Side-chain changes in a minibinder against a TetR/AcrR family regulator

The target is a TetR/AcrR family transcriptional regulator from Myxococcia.

Target sequence: MPAPGRSHGRSDKRQRIIEAAVEVFAEKGFFGARVSEIAEAAGVADGTIYLYFKSKDDILISVFEEKMTWIVRRLQEILSPIEGAEAKLRRYVVEHLQLVLEQPKLIQVLTVELRQSARFVKQHSPKGFAKYLAVIGHILDEGQRTGVFLTSLDTGLFRRVIFGAIDEISLEWVLGGPPADPHAAAHQVADFILRGLCVRGHPADVPQIDNRET

Starting binder: SSSDSDEDKELNEKILEKIALARQKVHKAYKKAKKAGIDPKIQKLLKEGAIFLVHLQRAYLAYVLKQEDDNDN

Modelled complex:
């Protein structure tokens, strides 16, 4: 039985298509998904999709941009009241991995299905991805400014290192399921990252004797 | 397309599609094996195979894109 086609505002139909696309891409993969399946899942006619999107690629990239904007806003709201870069970084790791548990289909689309589009990959830093990396980058910058994190670390490099670690864990959890205690795992990951970033207890942060003659 | 560059791009896209479809099939096989309670060693092999195919897709696309950049220069 077809879903009833309700007359909604333009932004409402577009949002239904985005939500349906996440479901269909997660179920069928990017190449296997058909626009007609997305239309059916959204409760719209096939032609209605083309009022909003030019192609399947356009739908996929739009899913990424809109969902990344939502993720970035959520992270900013969660992190803004937290004092200190160490606590912010821990909360960032925990919240990202919590999102993998709560919305595994969305995370599968963002980490697996998007990277099957050459158009997406040619854009080394799409706007949504750049905004996400900036969340990590701001935490790293704060930690260096306040003396919590090592100033010897290149924050441009290490925001990508941190993302890469979290993205690989997310991939394993969405394809194979989370570990038995995923919250403990998230804290272990955060512990590991923080031990590499924090000044305190790190041998390289012992004041060096600067007695080189000029 | 009669140009070598166009034929190479078409072949690369088909290879990328085939890798992606293989990943989906292996992942679906994993989910079926898990639901059916099949030997955990088999479940693990299917899971690791699906993850490997994700990385193969990423590596092959990276290779294709590097080739295009080299040819443009």
């Amino acid at each position: 039985m077809p879903a009833p086609g309700r007359s909604h505002g333009r932004s409402d139909k577009r949002q239904r298509i985005i939500e349906a696309a996440v479901e269909v891409f997660a179920e069928k993969g990017f190449f296997g998904a058909r626009v007609s399946e997305i239309a059916e899942a959204a409760g719209v006619a096939d032609g209605t999709i083309y009022l909003y999107f030019k192609s399947k690629d356009d739908i996929l990239i739009s899913v990424f941009e809109e969902k990344m904007t939502w993720i970035v806003r959520r992270l900013q709201e969660i992190l803004s009241p937290i004092e200190g870069a160490e606590a912010k970084l821990r909360r960032y790791v925990v919240e990202h991995l919590q999102l993998v548990l709560e919305q595994p289909k969305l995370i599968q689309v963002l980490t697996v299905e998007l990277r099957q589009s050459a158009r997406f990959v040619k854009q080394h830093s799409p706007k949504g991805f750049a905004k996400y990396l900036a969340v990590i980058g701001h935490i790293l910058d704060e930690g260096q400014r306040t003396g919590v994190f090592l100033t010897s670390l290149d924050t441009g490099l290490f925001r990508r290192v941190i993302f890469g670690a979290i993205d690989e864990i997310s991939l394993e959890w969405v394809l194979g399921g989370p570990p038995a205690d995923p919250h403990a795992a998230a804290h272990q990951v955060a512990d590991f990252i923080l031990r590499g970033l924090c000044v305190r207890g790190h041998p390289a942060d012992v004041p060096q004797i600067d007695n080189r003659e000029t | 397309s009669s140009s070598d560059s166009d034929e190479d791009k078409e072949l690369n896209e088909k290879i990328l599609e085939k890798i992606a479809l293989a990943r989906q099939k292996v992942h679906k096989a994993y989910k079926k094996a898990k639901k059916a309670g099949i030997d955990p060693k088999i479940q693990k092999l299917l899971k690791e195979g699906a993850i490997f195919l994700v990385h193969l897709q990423r590596a092959y696309l990276a290779y294709v894109l590097k080739q295009e950049d080299d040819n443009d220069n």

All structures and outcomes here are computed predictions, not measurements.

Round 1. Q24H replaces a glutamine in the binder's first helix that only grazes target K28 and G29. The variant is superior by the score and becomes the reference. H24 rests against target K28 and hydrogen-bonds to the backbone of target E27 and K28, while binder K28 gains a salt bridge to target E27. These contacts may help secure this edge of the interface.

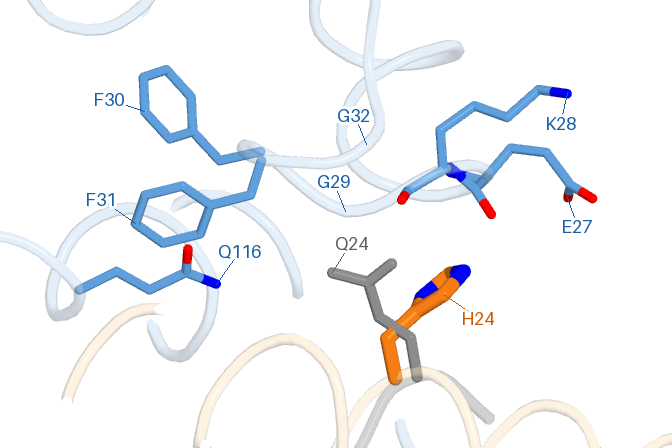
Q24H beside target E27, K28 and G29, with the old side chain gray, the new one orange and target residues blue. The close-ups each come from a single predicted structure, whose polar contacts are dashed; the description keeps to bonds found in a majority of the models.

Round 2. Y30F removes the hydroxyl from a binder tyrosine that lies against target G176 and hydrogen-bonds to its backbone. The result is level with the reference, which keeps Y30. Phenylalanine preserves the packing without the bond, suggesting that the ring matters more than the hydroxyl.

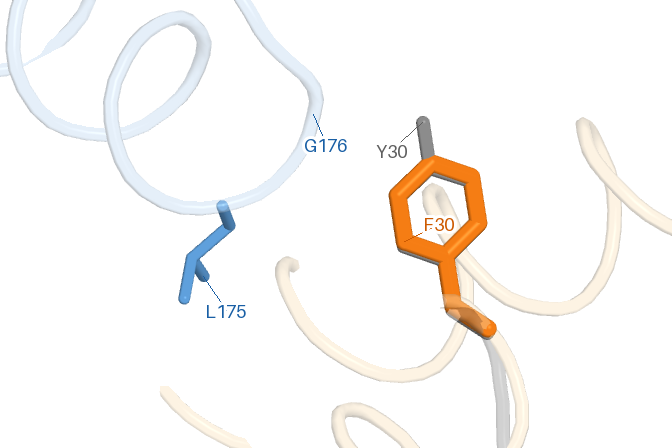
Y30F with target L175 and G176.

Round 3. Near the binder's C-terminus, D72E lengthens an aspartate that scarcely reaches target K122. The score does not separate the two designs, so D72 stays. Glutamate forms a salt bridge with K122, but an exposed pair at the helix end probably adds little.

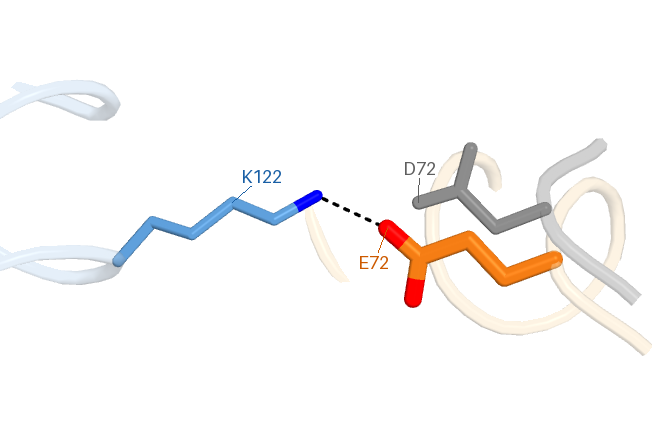
D72E with target K122.

Round 4. L21G/V54T/E68K alters both helices. Binder L21 brushes target F31, V54 packs against target V112 and L171, and E68 pairs with target K122. The combination is far inferior by the score and is discarded. No reliable pose emerges. A helix-weakening glycine, a hydroxyl in a hydrophobic contact and a charge reversal could each contribute.

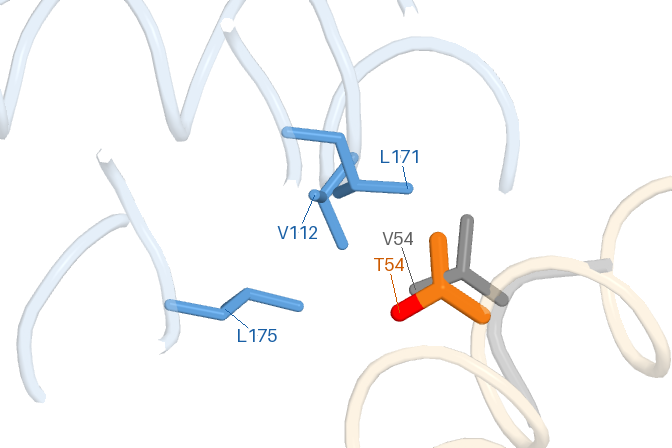
V54T with target V112, L171 and L175.

Round 5. H24N exchanges the histidine bonded to the backbone of target E27 and K28 for asparagine. The two are comparable by the score, and H24 is retained. N24 makes only glancing contact, and the salt bridge to target E27 disappears, although binder Q57 gains a bond to the backbone of target R115. That may compensate, but the histidine's hydrogen bonds appear not to be essential.

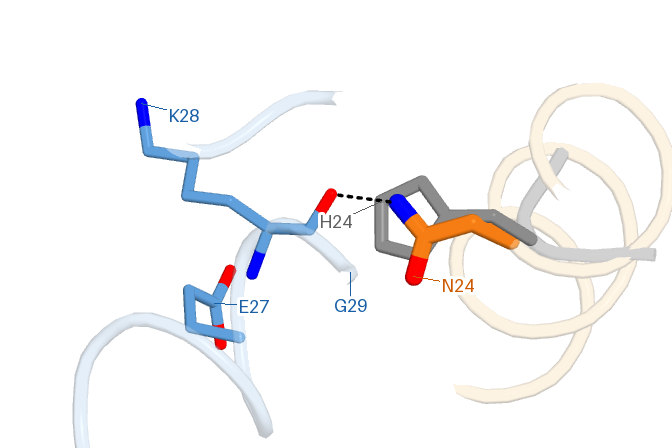
H24N with target E27, K28 and G29.

Round 6. R58Q replaces a second-helix arginine that hydrogen-bonds to the side chain and backbone of target T111, forms a salt bridge with target D167 and lies against the like-charged target R115. By the score the variant is inferior, and R58 remains. Q58 only skims R115, probably lacking the reach and charge to hold the other partners.

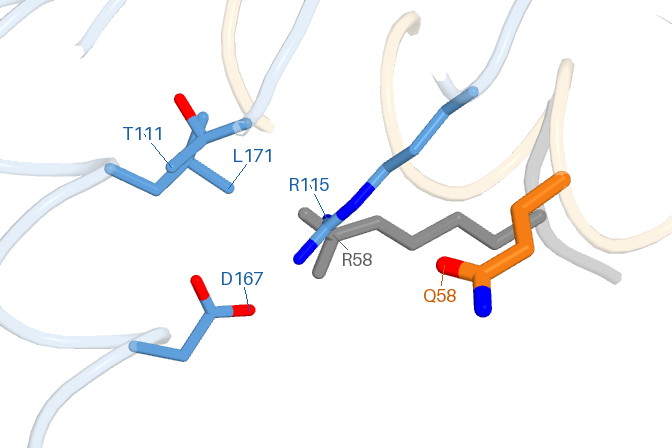
R58Q with target T111, R115 and D167.

Round 7. Q57H changes a binder glutamine resting on target Q116. This design is superior by the score and takes over as the reference. Histidine rests on the same residue, so the contacts do not explain the gain, though a flat ring may fit the surface better.

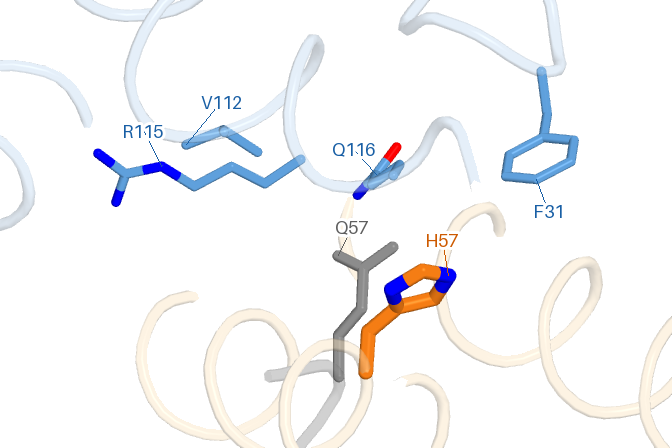
Q57H with target F31, V112, R115 and Q116.

Round 8. A20G removes the binder methyl group that packs against target F31. The score rates the variant superior, and the change is carried forward. G20 hardly touches F31 or Q116, but binder H57 now packs against F31. The vacated space may let the two rings meet, outweighing glycine's usual cost in a helix.

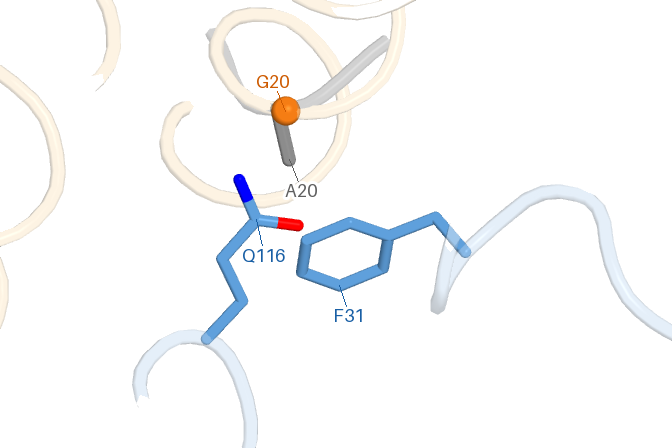
A20G with target F31 and Q116.

Round 9. H55Y enlarges a second-helix residue that hydrogen-bonds to target E168 and leans on target L171. It ties with the reference, which keeps H55. Tyrosine reproduces both interactions, suggesting that either polar ring serves. Elsewhere, binder K47 loses a salt bridge to target E172 and binder L65 its packing on target K122, without evident cost.

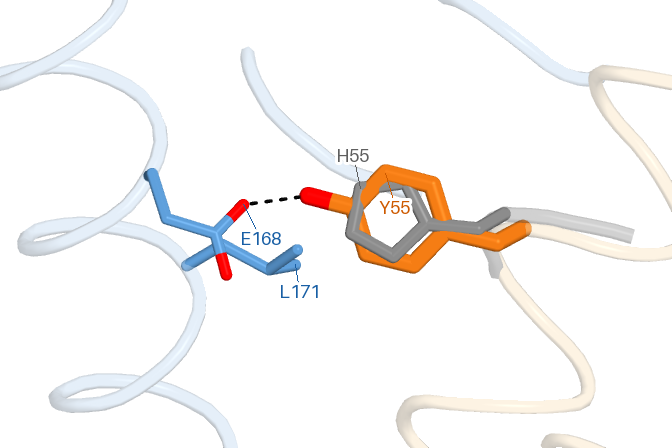
H55Y with target E168 and L171.

Round 10. L21N substitutes a polar residue for a binder leucine that now packs against target F31. The score is essentially unchanged, and L21 stays. Asparagine only brushes target F31 and G32, so the leucine's contact is probably secondary.

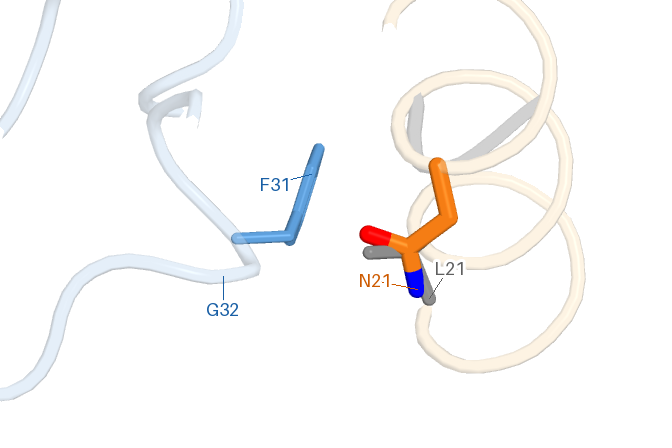
L21N with target F31 and G32.

Round 11. L21D/K28I/R58N replaces three binder residues: L21 on target F31, K28 paired with target E27, and R58, which in this reference bonds to the backbone of target T111 near R115. The variant proves far inferior by the score and is dropped. D21 has no stable partner, while I28 and N58 barely reach the target. Binder H57 shifts from F31 to R115, and binder H55 and L61 lose packing on target L171 and A118. Losing R58 plausibly contributes, as in round 6, but the changes cannot be separated.

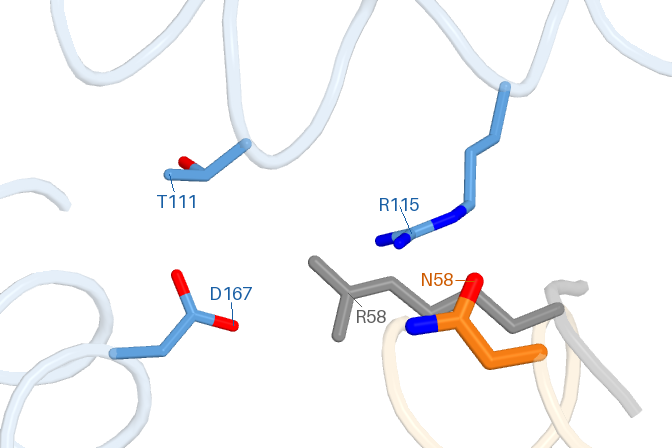
R58N with target T111, R115 and D167.

Round 12. L16E/K28R/R58I changes binder L16, which grazes target F31, together with binder K28 and R58, the partners of target E27 and T111. Against the reference it is far inferior by the score, and nothing is kept. The complex has no dependable pose. Isoleucine cannot supply arginine's side-chain hydrogen bonds, although the other changes may share responsibility.

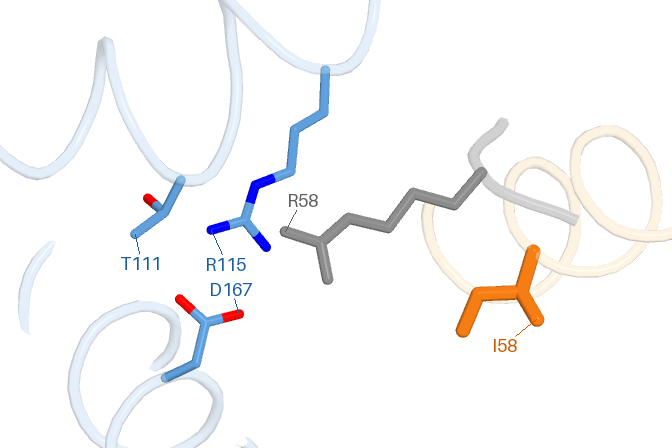
R58I, laid onto the reference's pose, with target T111, R115 and D167.

Round 13. Y30H replaces the binder tyrosine that packs against and bonds to target G176. The score places this variant far below the reference, so Y30 stays. H30 still touches G176 and bonds to the backbone of target L175 instead, which hardly explains so large a loss. Since phenylalanine is tolerated, the site may need a larger, less polar ring.

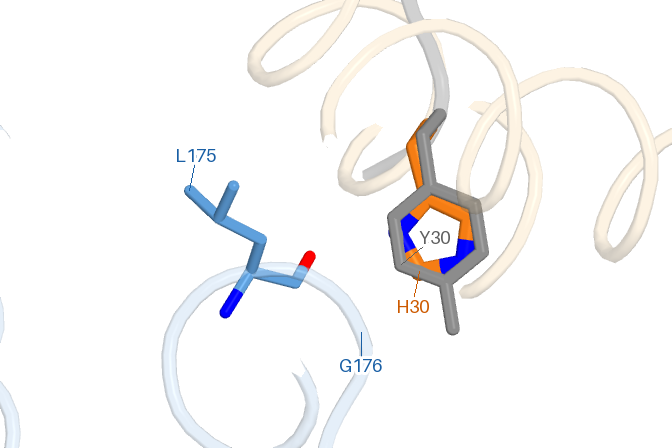
Y30H with target L175 and G176.

Round 14. D8I/R23Q/K47A removes three binder charges. D8 has no lasting target contact, R23 packs on target V112 and pairs with target E113, and K47 pairs with target E172 and rests on G176. The combination is superior by the score and becomes the reference. I8 remains unengaged, Q23 and A47 touch the target only lightly, and binder Y30 gains packing on target L175. Shorter side chains may let the helices settle around L175, but no single change can be credited.

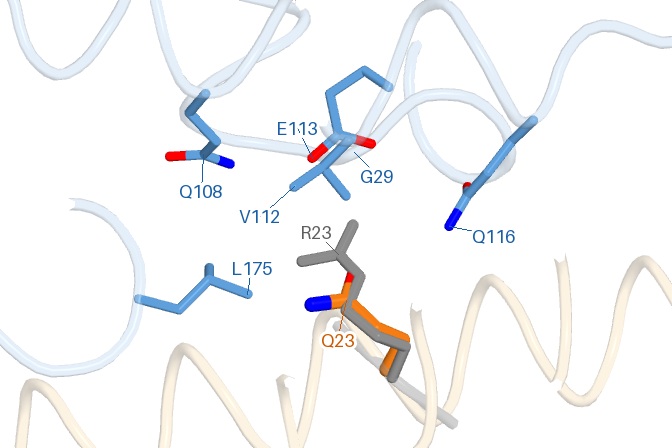
R23Q with target V112, E113, Q116 and L175.

Round 15. H55P puts proline in place of the binder histidine that engages target E168 and L171. The design is inferior by the score, and H55 is kept. P55 makes no steady contact. Unlike histidine or tyrosine, it cannot donate a hydrogen bond, and it probably strains the helix.

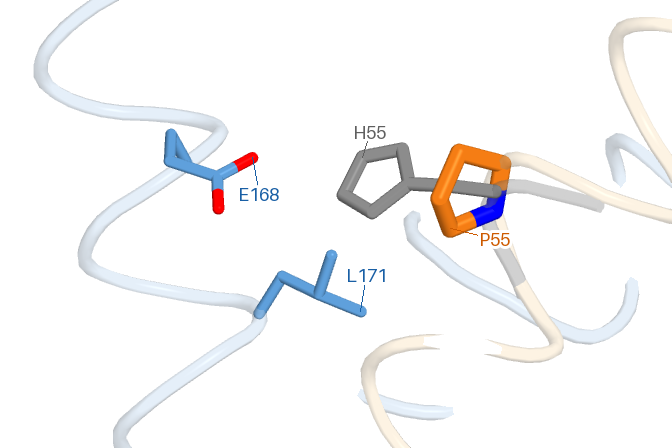
H55P with target E168 and L171.

Round 16. H57Y enlarges the binder ring lying against target F31 and Q116. Neither design is ahead by the score, so H57 remains. Tyrosine keeps both contacts and adds a bond to the backbone of Q116, suggesting that ring packing is what counts here.

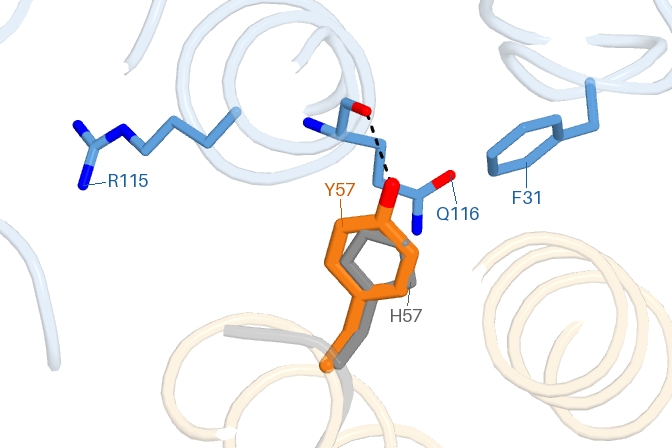
H57Y with target F31, R115 and Q116.

Round 17. E17A/G20F/L65W changes binder E17, which packs on target F31, G20, which grazes F31 and Q116, and L65, which lies against target V121 and K122. The outcome is far inferior by the score, leaving the reference unchanged. No trustworthy pose is found. Phenylalanine may crowd the space opened in round 8, though the other changes could also be responsible.

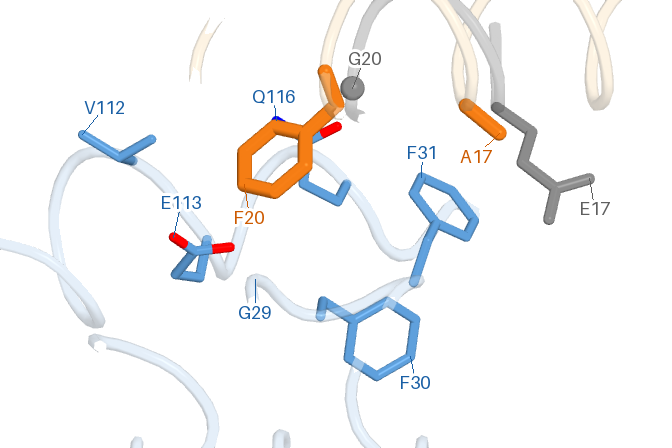
G20F and E17A with target F31, V112, E113 and Q116.

The best design is that of round 14, carrying D8I/A20G/R23Q/Q24H/K47A/Q57H. It is far superior to the start by the score, and its interface is predicted with confidence.

Final binder: SSSDSDEIKELNEKILEKIGLAQHKVHKAYKKAKKAGIDPKIQKLLAEGAIFLVHLHRAYLAYVLKQEDDNDN

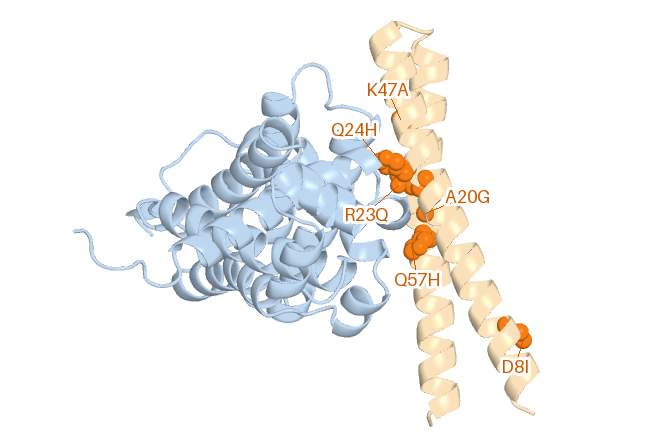
The final complex, with the target pale blue, the binder pale orange and side chains that differ from the start as orange spheres.

For this target, the predictions favor a binder that covers target F31 and Q116 with histidine or tyrosine at 57 and leaves room with glycine at 20. They favor tyrosine or phenylalanine at binder 30 against target G176, a hydrogen-bonding ring at 55 facing target E168 and L171, and arginine at 58 reaching target T111. Histidine or asparagine suits binder 24, beside the backbone of target E27 and K28.

Binder I51, V54, L61 and L65 supply hydrophobic packing along target L175, L171, V112, A118 and V121, while binder H27 bonds to the backbone of L175, though none of these is tested alone. Salt bridges appear less decisive: adding one at binder 72 makes no difference, and those at 23 and 47 are lost in a superior design. The predictions argue against histidine at 30, proline at 55 and shortening R58, and, less certainly, against bulk at 20 or a polar residue at 54.